# Side-chain changes in a nanobody designed against bacterial acylphosphatase

The target was a bacterial acylphosphatase, a small enzyme that hydrolyses acyl phosphates. The site comprised one face of a helix and the neighbouring β-strands.

Target sequence: MIKAMHFLITGLVQGVGFRYATREKAQQLGICGWVKNRADGRVELWAEGNAVALDQLTIWLQQGPPAARVDHVTIERADIKQYTEFQIKELT

Starting nanobody sequence: QLQLVESGGGLVQAGGSMRLSCAASGTVPIIWMGWHRQAPGKQRELVAKILNKATLYDDSVKGRFTISRDNTKNTVYLQMNSLKVEDTAVYYCAAKAPRDLSVEYWGQGTQVTVSS

Predicted complex (target, then binder):
């Protein structure tokens, strides 16, 4: 069963390759959605996948890429949007 | 090989506070711990869960409930503030182990009754 989750990632998480590493991890897990930087310094992520894949993504997000410092991950359940790929979105 | 024991439930007046505890014992490491609740005539629903630096709250409890974990004791806590009558339910502790994320372990539940 596919679920949707929304993530806000707090820490030293911008300018450290976080978005590109997240896309690679999501693709490995079969997760669709998007990741973007926020103006407030956080990384925002929308992920659609099965429960196991979403748990594995959450575990990876605790560390992120080597240069990142992840302080907290806020997760919210979301209504599925049926994304078919995982994209890096630009700040809007 | 994993046992979860809830404690701290009981009767409380609306607007009051209560703290639930769930102690995990066994030989299996734990990744997720959390709380679910089942109100009379309703399905069991997630309240909150925690994995290290990650937290998830149901919208109905945000700002009122706080989940926390003492990893040295394998114990998860749920601090419940500003309790409402609709928070009345049996609260169950749940956990997942890293070896098989498709399997959840459950406690027997603790009753929380909020009176007006």

All structures and effects on binding were computed rather than measured, and may be mistaken. In the starting model, the binder's CDR2 loop paired backbone to backbone with target Val73 and Ile75, while CDR1 and CDR3 met the helix. Each mutant was compared with the parent sequence, meaning the best design up to that point.

## The CDR2 strand pairing and the helix face

The first mutant combined Ile31 to Leu, Ala54 to Val, Asp58 to Asn and Lys96 to Arg, and was far inferior by the score. In the parent sequence, Ile31 and Ala54 had rested against target Ile59 and Val73, while Asp58 and Lys96 had formed salt bridges with target Arg77 and Asp55. The mutant could not be placed reliably on the target, and no single change could be blamed.

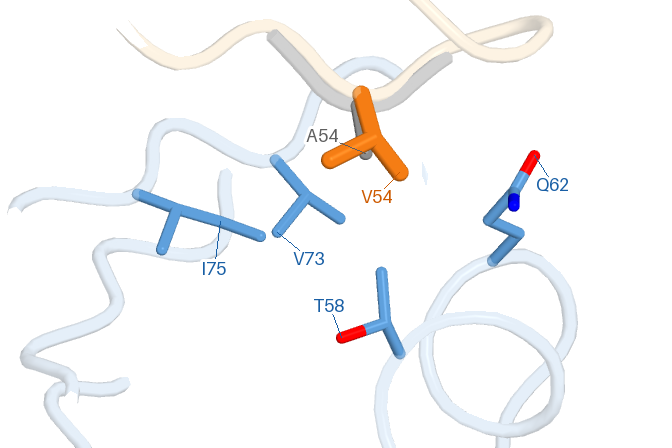
Ala54 to Val is shown with the old side chain in gray, the new one in orange, and target Thr58, Gln62, Val73 and Ile75 in blue. Here and below, any dashes link polar atoms that lie close in one sampled model; the discussion ignores those that don't recur across predictions.

Predicted affinity fell with Lys53 to Gln and Tyr57 to Met, both in CDR2. Gln53 kept most of the lysine's contacts but lost its hydrogen bond to the backbone of target Gln62. Either residue at position 57 only grazed target Ile75. The missing bond was a plausible cause, although the changes were not separated.

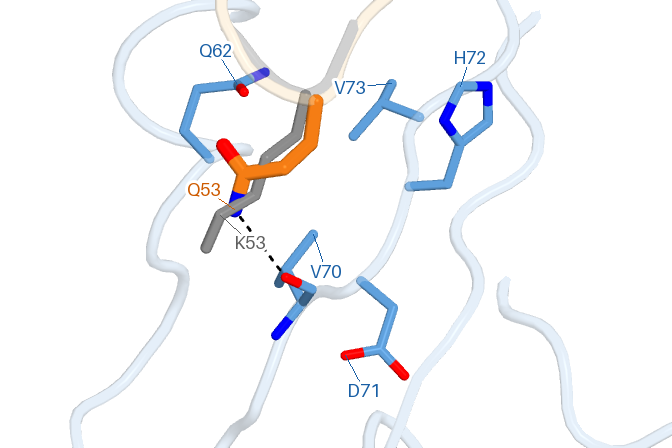
Lys53 to Gln is shown beside target Gln62, Val70, Asp71, His72 and Val73.

Ala54 to Met with Thr55 to Leu was predicted to be severely damaging. Ala54 had lain against target Val73, and Thr55 had hydrogen-bonded to target His72 while its backbone joined the strand pairing. No dependable model of the complex emerged, suggesting that this closely fitted stretch could not accommodate the bulkier pair.

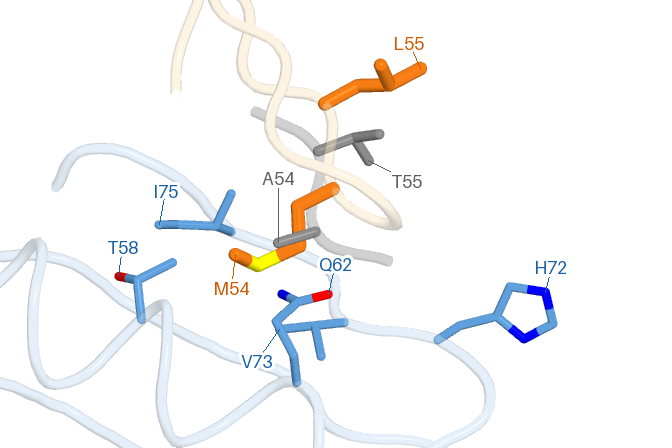
Ala54 to Met and Thr55 to Leu are shown with target Thr58, Gln62, His72, Val73 and Ile75.

## CDR3 and the helix

Alone, Lys96 to Arg raised predicted affinity and was carried forward. Arginine preserved the salt bridge with target Asp55, which its broad guanidinium group may have suited better. Binder Pro98 replaced Ile31 against target Ile59, and binder Leu51 exchanged its packing against target Gln62 for a backbone hydrogen bond. The first mutant's result therefore probably arose among its other changes.

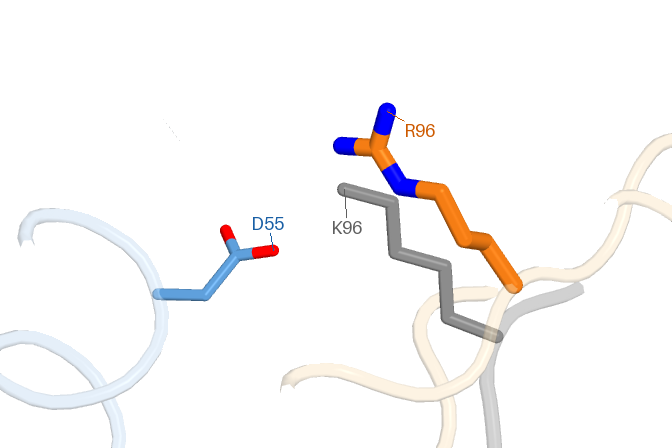
Lys96 to Arg is shown with target Asp55.

The mutant carrying Arg99 to Gly and Val103 to Gln was superior by the score and became the parent sequence. Arg99 had made only glancing contact with target Val52 and Gln56, and glycine just brushed Val52. Position 103 had no lasting contact in either form, so the contacts did not explain the gain.

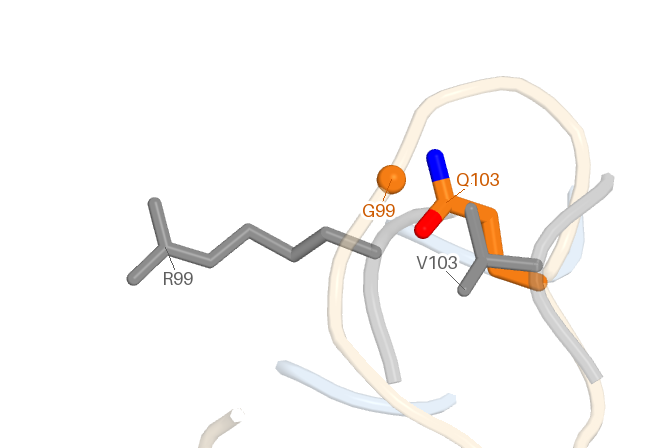
Arg99 to Gly and Val103 to Gln are shown with the old binder laid onto the new pose and no target residue close enough to draw.

## CDR2 near target Gln62

With Leu51 to Asn, predicted affinity fell sharply. Leucine had packed against target Ile59. Asparagine kept the backbone hydrogen bond to target Gln62 and added one from its side chain, but the packing disappeared, as did the bond from binder Lys53 to the Gln62 backbone. The new polar contact apparently did not compensate for these losses.

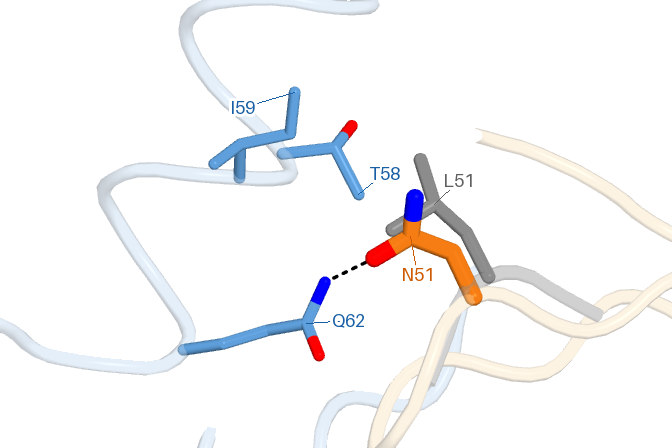
Leu51 to Asn is shown beside target Thr58, Ile59 and Gln62.

Ala54 to Ile was far inferior by the score. Alanine had fitted its methyl group against target Val73, whereas the mutant had no reliable binding arrangement. Valine and methionine had appeared here in similarly affected mutants, but isoleucine isolated the position and implied little room for a larger side chain.

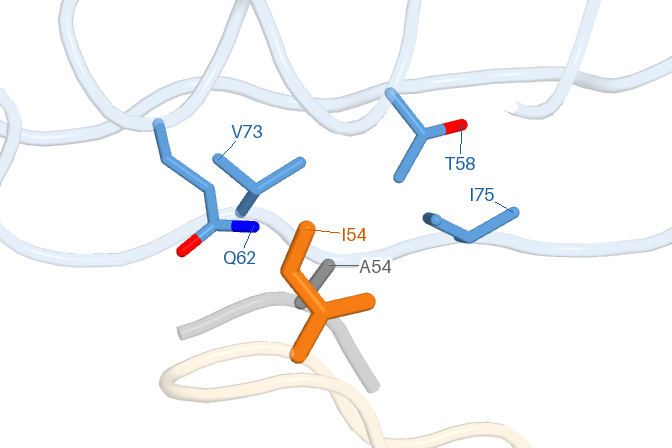
Ala54 to Ile is shown among target Thr58, Gln62, Val73 and Ile75.

## The CDR1 loop

Ile30 to Ser was predicted to be advantageous and was retained. Neither residue touched the target consistently, and binder Trp32 lost its packing against target Ile75. A small polar residue may have suited the loop better, but the contacts offered no explanation.

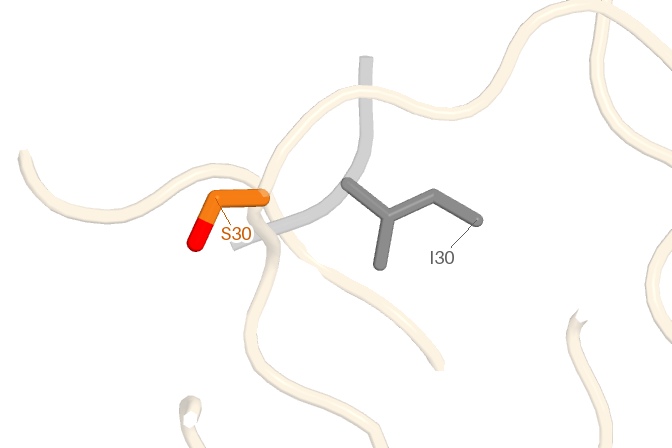
Ile30 to Ser is shown with the old binder superimposed on the new pose and no target residue near enough to appear.

Predicted affinity rose when Val28 to Ile, Pro29 to Ser, Ile31 to Tyr and Met33 to Val were made together, and all four entered the parent sequence. None of these positions held a stable target contact before or after. Elsewhere, binder Leu101 gained packing against target Val52, while binder Leu46 lost its packing against target Arg77. The benefit was presumably indirect and could not be assigned to one change.

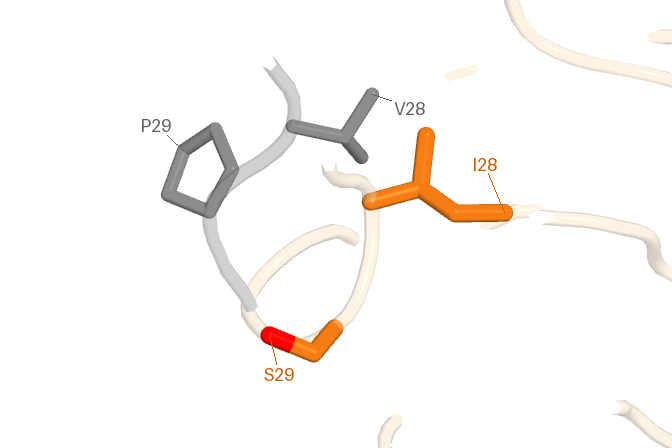
Val28 to Ile and Pro29 to Ser are shown, with no target residue close enough to draw.

## The flanks of the CDR2 strand

Leu51 to Gly was predicted to be highly damaging. The backbone hydrogen bond to target Gln62 passed to binder Asn52, leaving glycine in marginal contact. Binder Trp32 and Lys53 lost hydrogen bonds to target Asp55 and the Gln62 backbone, respectively, and binder Leu56 came away from target Met5. Together with the asparagine mutant, this suggested that leucine's nonpolar bulk helped position the loop.

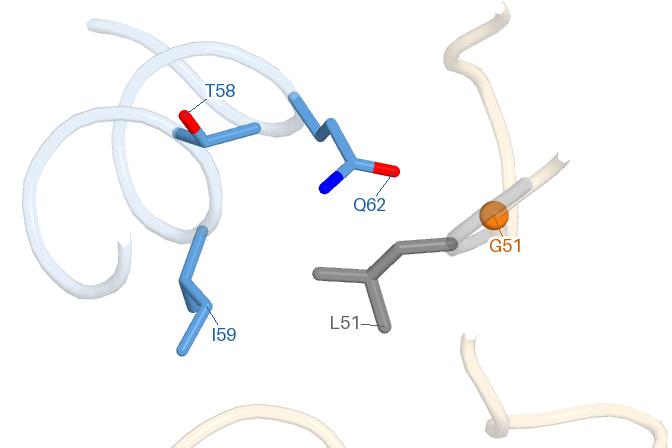
Leu51 to Gly is shown with target Thr58, Ile59 and Gln62.

Leu56 to Trp left predicted affinity about the same and was not adopted. Leucine had contacted both Met5 and Ile75 of the target, whereas tryptophan kept only Ile75. The salt bridge from binder Asp58 to target Arg77 was also lost, so neither missing contact appeared indispensable in this mutant.

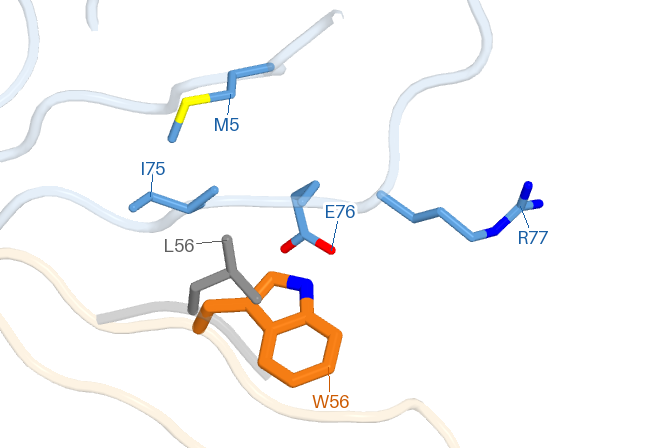
Leu56 to Trp is shown beside target Met5, Ile75, Glu76 and Arg77.

## The bases of CDR3 and CDR1

Changing Arg96 to Tyr lowered predicted affinity. The salt bridge with target Asp55 vanished, and the neutral ring found no regular partner on the target. Binder Leu101 also lost its packing against target Ala51 and Val52, suggesting that the effect spread along CDR3.

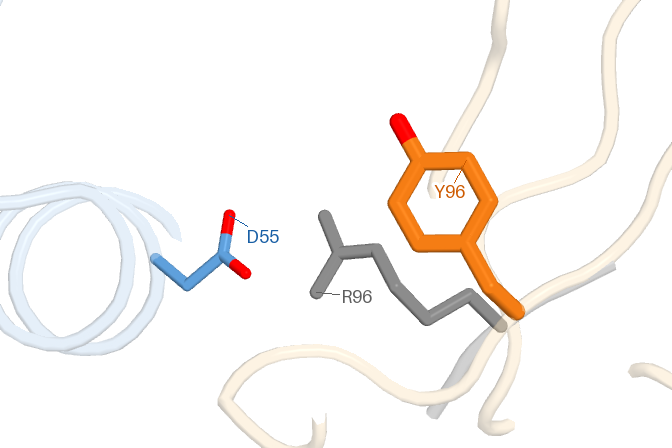
Arg96 to Tyr is shown with target Asp55.

Arg96 to Phe was likewise inferior by the score. It removed the same salt bridge and the same Leu101 contacts. Since the ring fared similarly with or without a hydroxyl group, the likeliest cause was the missing positive charge opposite target Asp55.

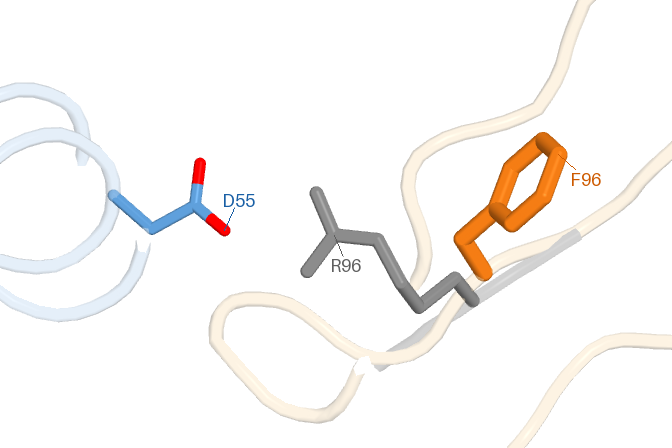
Arg96 to Phe is shown with target Asp55.

Val33 to Met, a reversion in CDR1, was predicted to be tolerated, with no clear gain or loss, and valine stayed. Neither side chain engaged the target steadily. The earlier benefit of the four CDR1 changes thus probably owed little to this position.

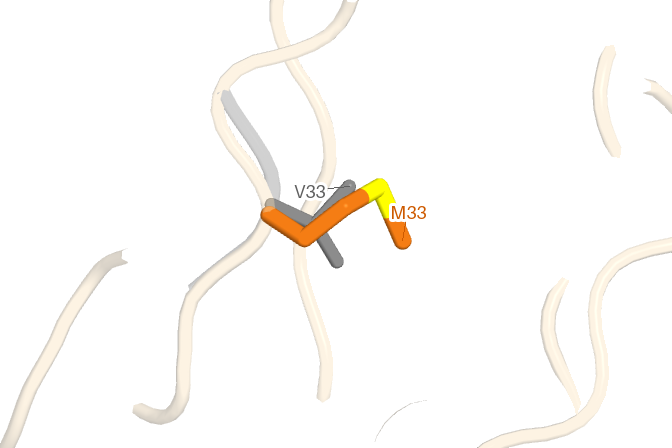
Val33 to Met is shown, with no target residue near enough to appear.

## CDR2 along the target strand

Predicted affinity fell steeply for the mutant combining Trp32 to Leu, Thr55 to Arg, Leu56 to Asp and Asp58 to Phe. Leu32 lacked the tryptophan's hydrogen bond to target Asp55 and its packing against target Thr58 and Ile75. Arg55 maintained the backbone pairing but lost target His72. Asp56 gave up target Met5 and took over the salt bridge to target Arg77, which Phe58 scarcely reached. The salt bridge from framework Lys62 to target Glu76 and the contact of binder Leu101 with target Val52 also disappeared. Backbone pairing alone seemed insufficient, although the individual costs could not be separated.

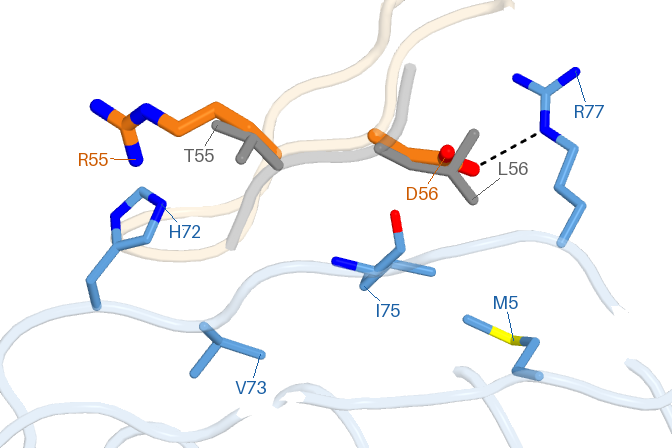
Thr55 to Arg and Leu56 to Asp are shown with target Met5, His72, Val73, Ile75 and Arg77.

Together, Leu51 to Lys, Asn52 to Gly, Thr55 to Val and Leu56 to Pro were predicted to be very damaging. In the parent sequence, the first two positions had adjoined target Gln62, Thr55 had bonded to target His72, and Leu56 had covered target Met5 and Ile75. The mutant yielded no trustworthy complex. Proline may have distorted the paired strand, but the loss of Leu51 or of the threonine hydroxyl could also have contributed.

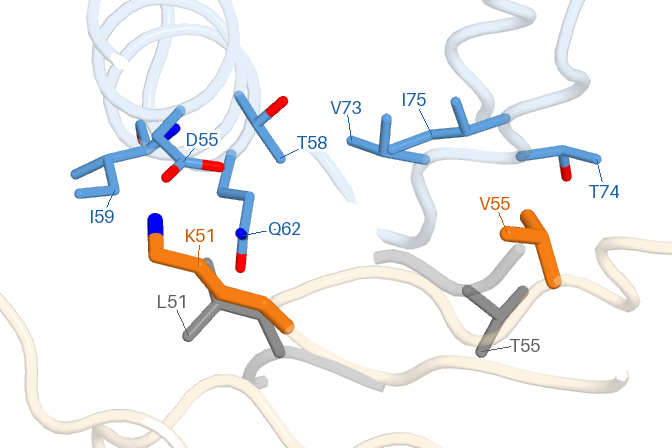
Thr55 to Val and Leu51 to Lys are shown with the mutant laid onto the earlier design's pose, near target Asp55, Thr58, Ile59, Gln62 and Val73 through Ile75.

Thr55 to Asp was about level with the parent sequence by the score, and threonine was kept. The binder's new aspartate no longer packed against target His72, but it preserved the hydrogen bond to that residue and the backbone pairing with target Val73 and Ile75. A short side chain able to hydrogen-bond to the histidine appeared to suffice.

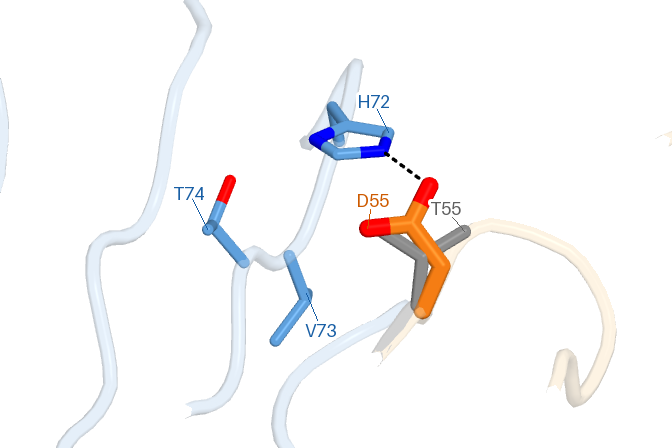
Thr55 to Asp is shown beside target His72, Val73 and Thr74.

## The interface as a whole

The best design carried Val28 to Ile, Pro29 to Ser, Ile30 to Ser, Ile31 to Tyr, Met33 to Val, Lys96 to Arg, Arg99 to Gly and Val103 to Gln, leaving CDR2 unchanged. It was far superior to the starting nanobody by the score, and its interface was predicted with confidence.

Final nanobody sequence: QLQLVESGGGLVQAGGSMRLSCAASGTISSYWVGWHRQAPGKQRELVAKILNKATLYDDSVKGRFTISRDNTKNTVYLQMNSLKVEDTAVYYCAARAPGDLSQEYWGQGTQVTVSS

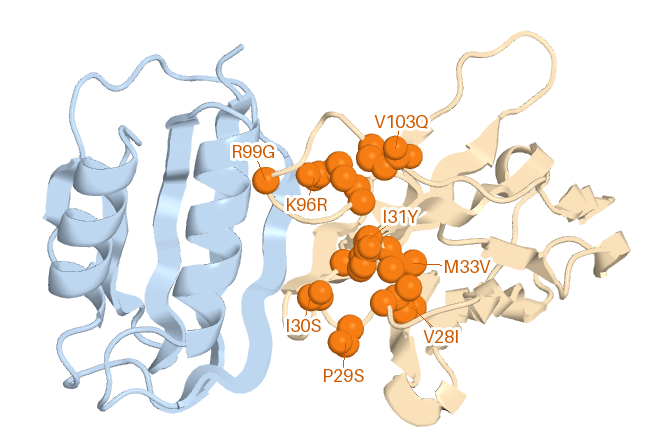
The final complex is shown with the target in pale blue, the binder in pale orange, and side chains that differ from the start as orange spheres.

Along the target strand, the predictions favored a CDR2 backbone paired with Val73 and Ile75. On the binder, this went with leucine at 51, lysine at 53 bonding to the target backbone, and a small alanine at 54. Position 55 accepted threonine or aspartate as a partner for target His72, and position 56 accepted leucine or tryptophan against target Ile75. Binder Asp58 and Lys62 complemented target Arg77 and Glu76, although neither was tested alone.

Against the helix, the predictions favored a positive charge at binder position 96, preferably arginine, opposite target Asp55. That aspartate also received hydrogen bonds from binder Trp32 and the Gly99 backbone, while binder Pro98 covered target Ile59 and binder Leu101 covered target Ala51 and Val52. Loop positions with little or no target contact left the most room for change. The predictions argued against enlarging Ala54, replacing Leu51 with a polar residue or glycine, placing a neutral aromatic ring at 96, or altering several CDR2 contacts at once.